Client: The target is the pyrroloquinoline quinone biosynthesis peptide chaperone PqqD from Paracoccus.

Target sequence: MTDAQTLKLDPHAVPWLPRGVRLAEDKVRGMRVLLGPERAMQLDEVGDAILTSLDGRRSVAQIAGDLGARFGAPPAEVLPDVSEFLSGLIERRLVFTTPDKPWT

Starting minibinder: MSLAEQAIATYKESKKVYEAAPKSPELERVFKRAEQIKELVEKAIKNPKMEKALEYYLILQERFLRELRALAQ

Predicted structure:
Amino acid sequence: MTDAQTLKLDPHAVPWLPRGVRLAEDKVRGMRVLLGPERAMQLDEVGDAILTSLDGRRSVAQIAGDLGARFGAPPAEVLPDVSEFLSGLIERRLVFTTPDKPWT
Amino acid sequence: MSLAEQAIATYKESKKVYEAAPKSPELERVFKRAEQIKELVEKAIKNPKMEKALEYYLILQERFLRELRALAQ
């Protein structure tokens, strides 16, 4: 399975984009971006797929399973990557989870 | 160049950036992820069932290279 590394995010948590944060298209550069209150973040195809999957209903584990099927990768390999990606955005207050837990 | 070859080439650039950069905990974490994905690419070369995942692995390798370059500045 995965190594001795602990997941950075509860796989049962449900991630969502708070008010003021949205996906958008940078038509000049032909890329997807995440727009927050203070900055835009460039997204690759995997990051876009993760954030497009945030529907307020699916857990991190469910999103990883769906993306694993899409990309042909085992969910066990995808889950740590989804967890790490979202955890960085949670730190920046660009993603929230239900239940909402302190990161300490 | 094949997806596997592209992923390995991207990893090699990440390694060059990592080796030349001042070390930090975040630089170490990102490079460790690049190494893990490189191992998966090498397994995928030998296993046709993993061929579909190569595009996913390449996308991740490209992200890690961008992150390493940003951290190395």
């Amino acid at each position: 399975m995965t190594d001795a590394q602990t997941l950075k995010l509860d796989p049962h948590a449900v991630p969502w984009l708070p008010r003021g944060v949205r996906l958008a298209e940078d038509k000049v550069r032909g890329m997807r971006v995440l727009l927050g209150p203070e900055r835009a973040m460039q997204l690759d195809e995997v990051g876009d797929a993760i954030l497009t999957s945030l529907d307020g209903r699916r857990s991190v584990a469910q999103i990883a399973g769906d993306l694993g099927a899409r990309f042909g990768a085992p969910p066990a390999e995808v889950l740590p990557d989804v967890s790490e990606f979202l955890s960085g955005l949670i730190e920046r207050r660009l993603v929230f989870t239900t239940p909402d837990k302190p990161w300490t | 160049m094949s997806l596997a070859e592209q992923a390995i080439a991207t990893y090699k650039e990440s390694k060059k950036v990592y080796e030349a950069a001042p070390k930090s905990p975040e630089l170490e974490r990102v490079f460790k992820r690049a190494e893990q994905i490189k191992e998966l690419v090498e397994k995928a070369i030998k296993n046709p069932k993993m061929e579909k995942a190569l595009e996913y692995y390449l996308i991740l390798q490209e992200r890690f290279l961008r992150e390493l370059r940003a951290l190395a500045q």

Consultant: All structures and outcomes here are computed predictions, and none has been confirmed by experiment.

Client: What does Ala53Asn/Arg63Ser do to the binder?

Consultant: It is predicted to weaken binding greatly. On the binder's third helix, Ala53 rests against target Ala73, while Arg63 forms a salt bridge with target Asp44 and lies against Phe85. Serine has neither arginine's charge nor its reach, and asparagine may crowd alanine's spot. The mutant cannot be placed reliably on the target, and either change could be responsible.

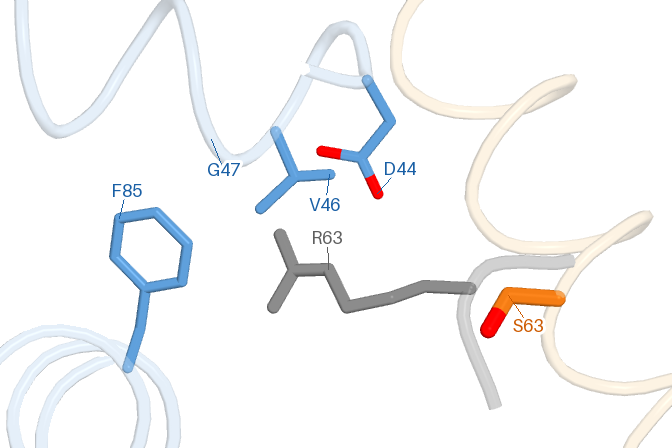
Arg63Ser near target Asp44 and Phe85, with the old side chain gray, the new one orange and target residues blue. Here and below, any dashes link polar atoms that lie close in one sampled model; the text counts only contacts that most of the models share.

Client: And Arg33Pro/Glu55Asp/Arg63Ile?

Consultant: Predicted binding is sharply reduced, so the starting design remains the incumbent. Arg33, on the binder's second helix, pairs with target Asp81 and Glu84; proline removes that charge and may disrupt the helix. Aspartate keeps a negative charge at 55, near target Glu45, and isoleucine at 63 cannot pair with target Asp44. With no dependable arrangement for the mutant, these explanations are inferences.

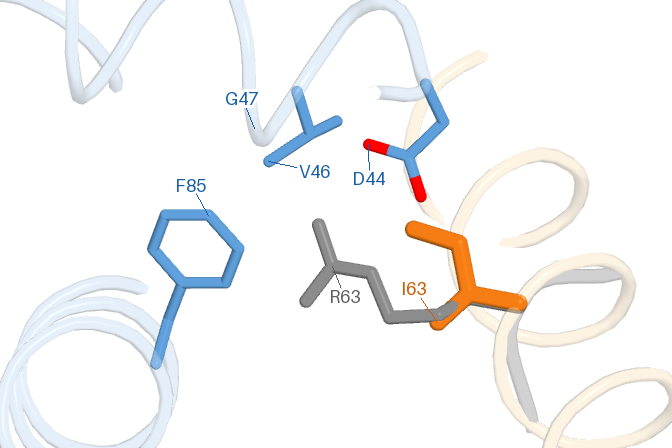
Arg63Ile near target Asp44 and Phe85, with the mutant overlaid on the earlier pose.

Client: What about Leu40Lys?

Consultant: This is predicted to strengthen binding, and it becomes the incumbent. Both side chains lean from the second helix onto target Glu77. Lysine plausibly suits that acidic neighbor better, though no salt bridge appears. Elsewhere, binder Arg33 and Met50 gain packing against target Glu84 and Pro74 respectively, and binder Lys52 gains a hydrogen bond to the backbone of target Arg70.

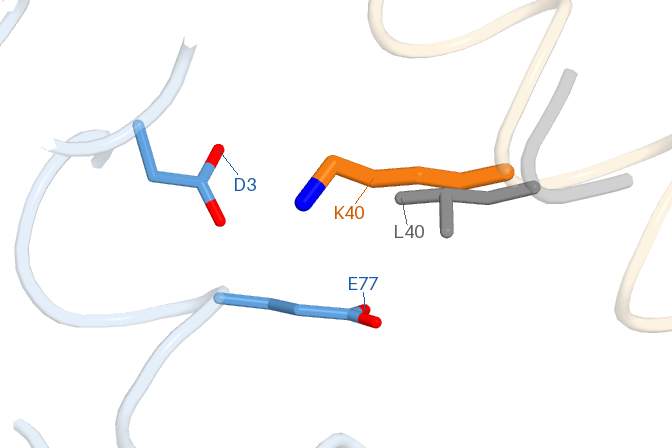
Leu40Lys with target Asp3 and Glu77.

Client: How does Ile37His/Leu60Met fare on that design?

Consultant: It is expected to be a stronger binder, and both changes carry forward. Ile37, on the second helix, has no consistent contact with the target, whereas histidine hydrogen-bonds to target Asp81. On the third helix, methionine keeps Leu60's contact with that aspartate and also reaches target Val46. The new polar partner, the added hydrophobic packing or both could account for the gain.

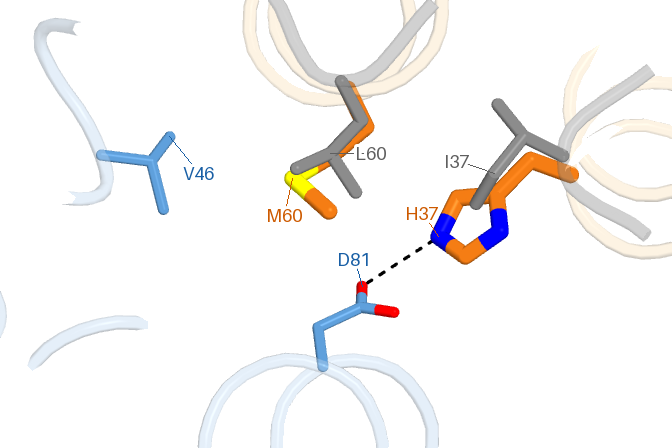
Ile37His and Leu60Met with target Val46 and Asp81.

Client: What happens with Arg29Gly/Tyr56Arg?

Consultant: The pair is predicted to destabilize the complex. Tyr56, on the third helix, nestles among target Val46, Phe71, Ala73 and Val78 and hydrogen-bonds to Asp81. The mutant docks differently, with Arg56 pairing with target Asp44 and touching Val46 and Phe85, perhaps because a charge suits the original hydrophobic site poorly. On the second helix, glycine removes Arg29's like charge near target Lys8, but makes no lasting contact and may loosen the helix.

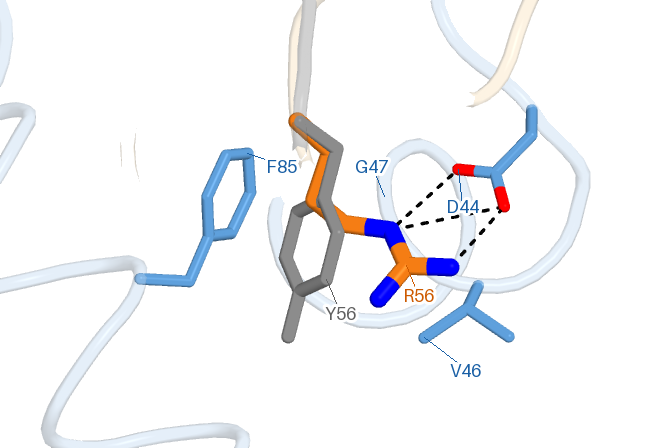
Tyr56Arg near target Asp44, Val46 and Phe85, with the old binder overlaid on the new pose.

Client: And Arg63Tyr?

Consultant: Predicted binding is greatly reduced. Tyrosine keeps the contact with target Phe85 but loses the salt bridge to Asp44. Since this change comes alone, it suggests that packing is not enough at 63 and that the charge pair matters. That also fits the serine and isoleucine mutants.

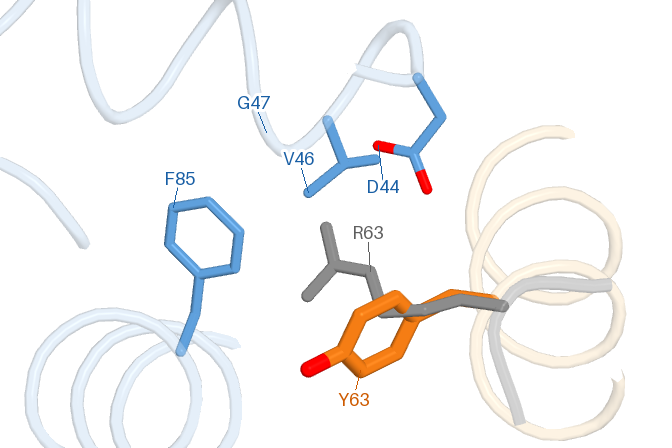
Arg63Tyr with target Asp44, Val46, Gly47 and Phe85.

Client: What does Tyr56Phe do?

Consultant: It is expected to be a far weaker binder. The ring still sits among target Val46, Phe71, Ala73 and Val78, but without the hydroxyl it cannot hydrogen-bond to Asp81. That bond therefore seems important, possibly because covering a carboxylate is costly when it is short of polar partners.

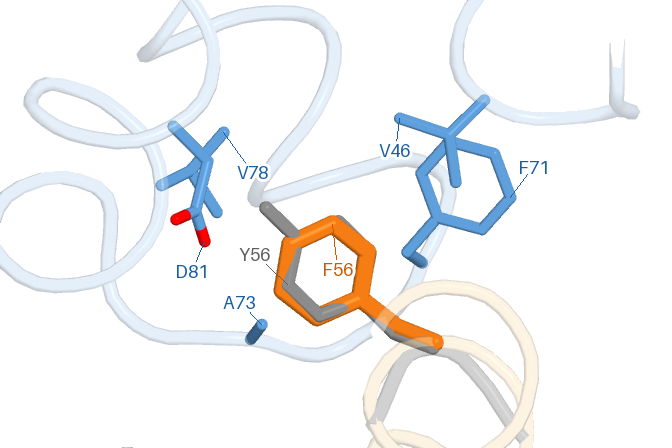
Tyr56Phe among target Val46, Phe71, Ala73, Val78 and Asp81.

Client: How about Lys40Phe/Glu55Tyr/Gln61Thr?

Consultant: This mutant is predicted to stabilize the complex and takes over as the incumbent. Phe40 lies against target Glu77, as lysine does. On the third helix, Glu55 has no regular partner in the preceding design, while tyrosine both packs against target Glu45 and hydrogen-bonds to it. Neither residue at 61 engages the target consistently. Binder Arg29 and Tyr57 gain packing with target Lys8 and Glu77 respectively, while binder Ile59 loses touch with target Glu45. A neutral donor at 55 plausibly suits this acidic patch, but its contribution is not isolated.

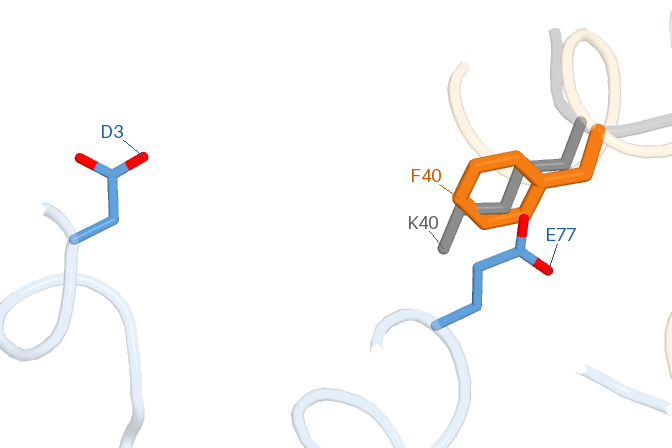
Lys40Phe with target Asp3 and Glu77.

Client: What comes of Arg33Phe?

Consultant: Predicted binding is essentially unchanged, so Arg33 stays. The salt bridges to target Asp81 and Glu84 disappear, and the ring lies against target Gln5, Pro80 and Glu84. Binder Arg29 also gains packing with target Glu84 and a hydrogen bond to the backbone of target Thr6. These contacts may offset the lost charge pairs.

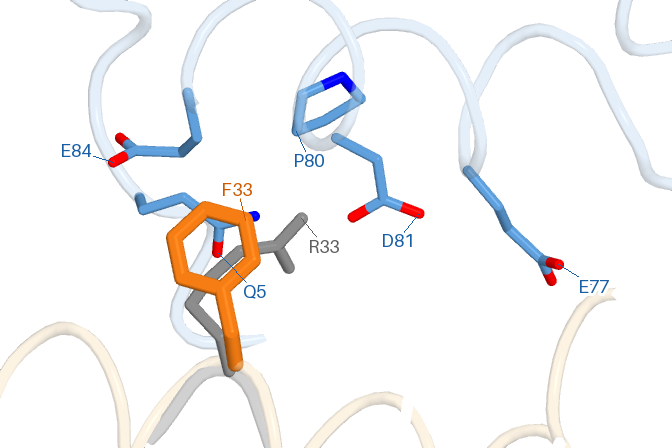
Arg33Phe with target Gln5, Pro80, Asp81 and Glu84.

Client: And Arg33Lys/Lys52Tyr/Met60Arg?

Consultant: These changes are predicted to destabilize the complex severely, and no trustworthy binding mode emerges. In the incumbent, Lys52 on the third helix bonds to the backbone of target Arg70 and runs along Phe71 and Gly72, which a rigid tyrosine may not manage. Arginine at 60 would bring a charge beside hydrophobic target Val46, while lysine at 33 keeps the charge with less reach. Their effects cannot be separated.

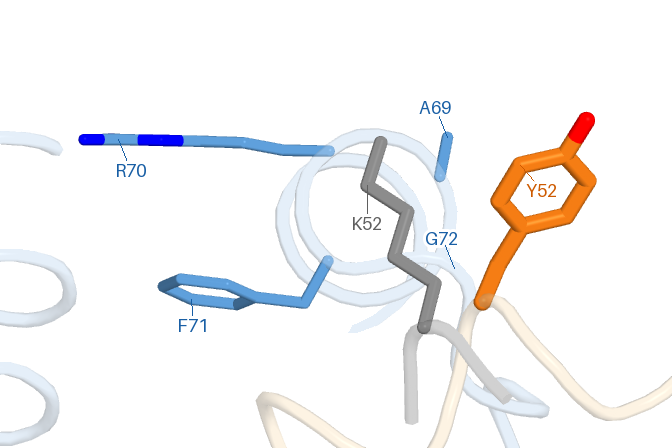
Lys52Tyr with target Ala69, Arg70, Phe71 and Gly72.

Client: What about Glu26Met/Ala53Tyr/Arg63Trp?

Consultant: This is expected to be a much weaker binder. Tryptophan touches target Phe85 but gives up the Asp44 salt bridge. The binder shifts, with Tyr53 spreading beyond target Ala73 onto Gly72 and Pro74. On the second helix, Glu26 only grazes target Lys8, whereas methionine meets target Glu91. Binder Arg29 and Val30 gain contacts, but Arg33 loses its bridge to target Glu84, Met50 its contact with target Pro74, and Lys52 its backbone bond. Losing Arg63 is a likely contributor, and bulk at 53 may add to the harm.

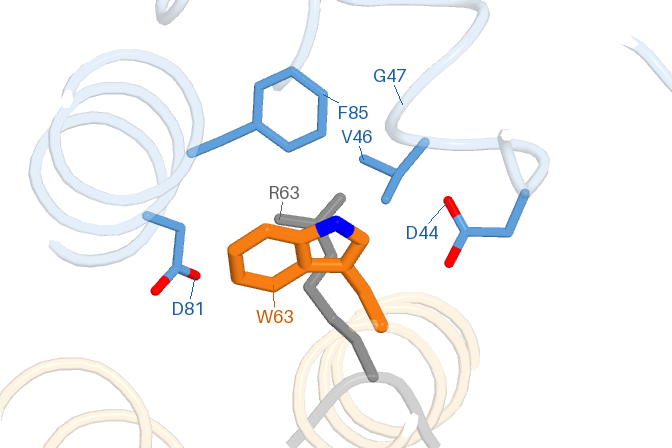
Arg63Trp with target Asp44, Val46, Asp81 and Phe85.

Client: How does Ile59Leu/Arg66Lys compare?

Consultant: Predicted binding stays about level, and neither change is kept. Both lie on the third helix. Leucine retains the contact with target Val46 and trades Asp44 for Glu45. Lysine loses Arg66's salt bridge to target Asp44, so that bridge appears more dispensable than the one from Arg63, unless the leucine compensates.

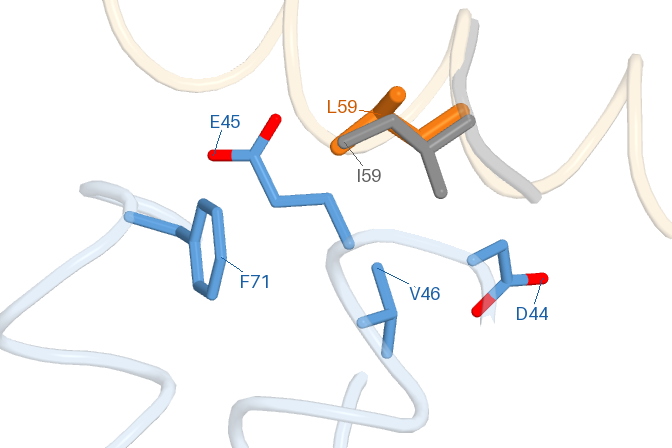
Ile59Leu with target Asp44, Glu45, Val46 and Phe71.

Client: And Phe40Trp?

Consultant: It makes no appreciable difference to predicted binding, so Phe40 remains. Either ring rests on target Glu77, and the larger one finds no additional partner.

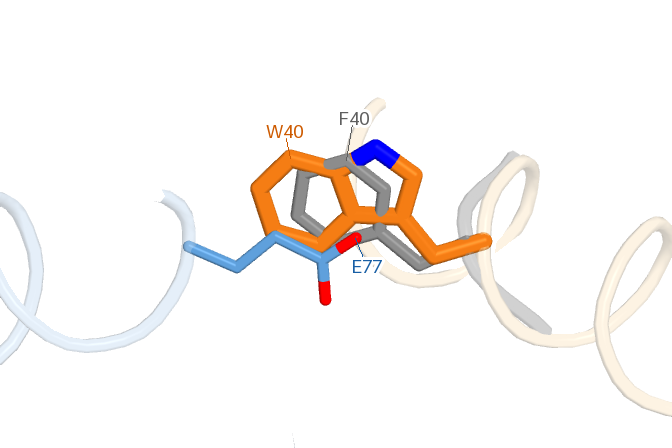
Phe40Trp beside target Glu77.

Client: What does Glu39Lys/Phe40Tyr/Glu42Leu do?

Consultant: The mutant is expected to bind about as well as the incumbent, which stays. Tyrosine preserves the packing against target Glu77. Binder positions 39 and 42, on the second helix, have no sustained contact with the target before or after, which probably explains why altering their charges is tolerated.

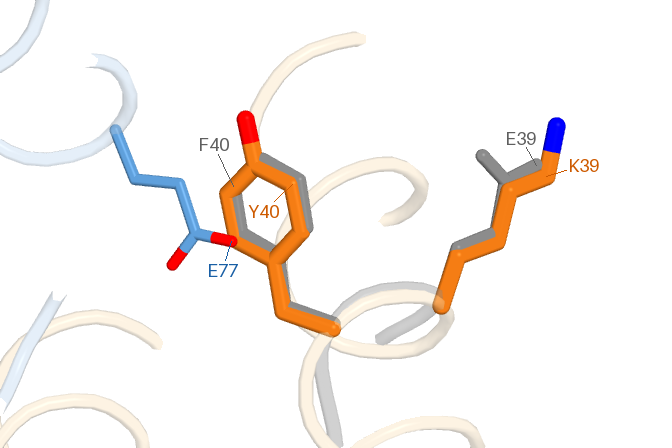
Phe40Tyr and Glu39Lys with target Glu77.

Client: How about Arg29His/Tyr56Arg/Ile59Ala?

Consultant: Predicted binding is drastically reduced, and the mutant's position on the target is uncertain. In the incumbent, Arg29 touches target Lys8 and pairs with Glu84, a salt bridge that a mostly neutral histidine is unlikely to keep. Arginine at 56 removes both ring and hydroxyl, and alanine at 59 offers less surface to target Asp44 and Val46. All three could contribute.

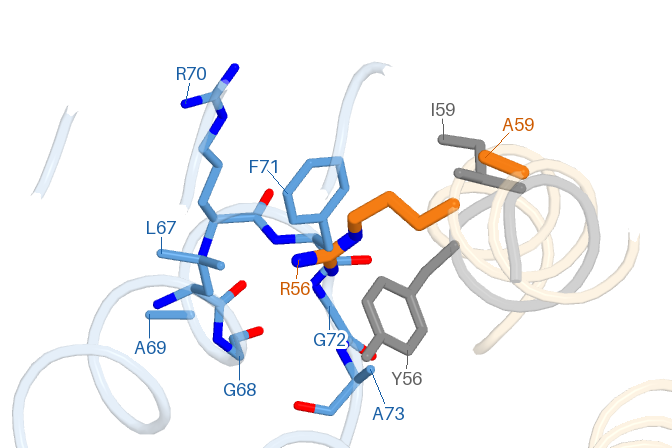
Tyr56Arg and Ile59Ala with target Leu67 through Ala73, with the mutant overlaid on the earlier pose.

Client: And Tyr57Arg?

Consultant: It is predicted to weaken binding greatly. Tyr57, on the third helix, packs against target Glu77 and hydrogen-bonds to it. Arginine instead forms a salt bridge with target Asp81, which binder Phe64 now also touches, while binder Arg29 loses its contacts with target Lys8 and Glu84. The new charge pair apparently cannot repay those losses, perhaps because Asp81 already has several partners.

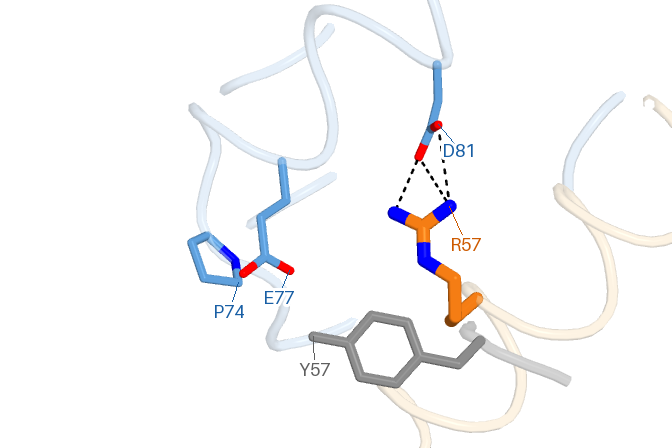
Tyr57Arg with target Pro74, Glu77 and Asp81.

Client: Which design comes out best overall?

Consultant: The one carrying Ile37His/Leu40Phe/Glu55Tyr/Leu60Met/Gln61Thr. It is expected to be a far stronger binder than the starting design, and its interface is predicted with confidence.

Final sequence: MSLAEQAIATYKESKKVYEAAPKSPELERVFKRAEQHKEFVEKAIKNPKMEKALYYYLIMTERFLRELRALAQ

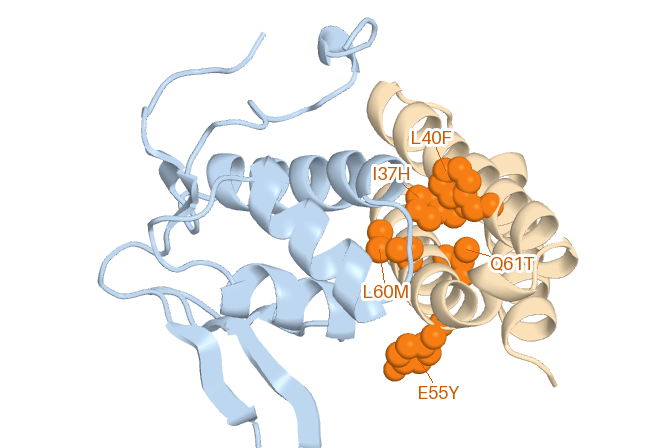
The final complex, with the target pale blue, the binder pale orange and side chains that differ from the start as orange spheres.

Client: So what does this target want from a binder?

Consultant: The predictions favor a helical face that covers the target's hydrophobic Val46, Phe71, Val78 and Phe85 while supplying well-placed partners for the nearby acids. Three binder positions have the clearest support. Position 56 wants tyrosine, with its ring in the hydrophobic patch and its hydroxyl on target Asp81. Position 57 favors tyrosine against target Glu77, and 63 favors arginine reaching target Asp44.

The predictions also favor His37 and Tyr55 as hydrogen-bond partners for target Asp81 and Glu45, and Met60 against target Val46, although each arrives alongside other changes. Binder Lys52 and a small residue at 53 are sensible to keep, on similarly mixed evidence.

Other binder positions allow more freedom. Lysine improves on leucine at 40, and phenylalanine, tyrosine and tryptophan perform alike there. Position 33 accepts arginine or phenylalanine, and leucine at 59 is tolerated together with lysine at 66.

Avoid removing the charge at 63 or the hydroxyl at 56, and be wary of proline within a helix. Nor should arginine be added simply because the target site is acidic: every mutant placing it at 56, 57 or 60 is predicted to bind more weakly, even when it makes a new salt bridge.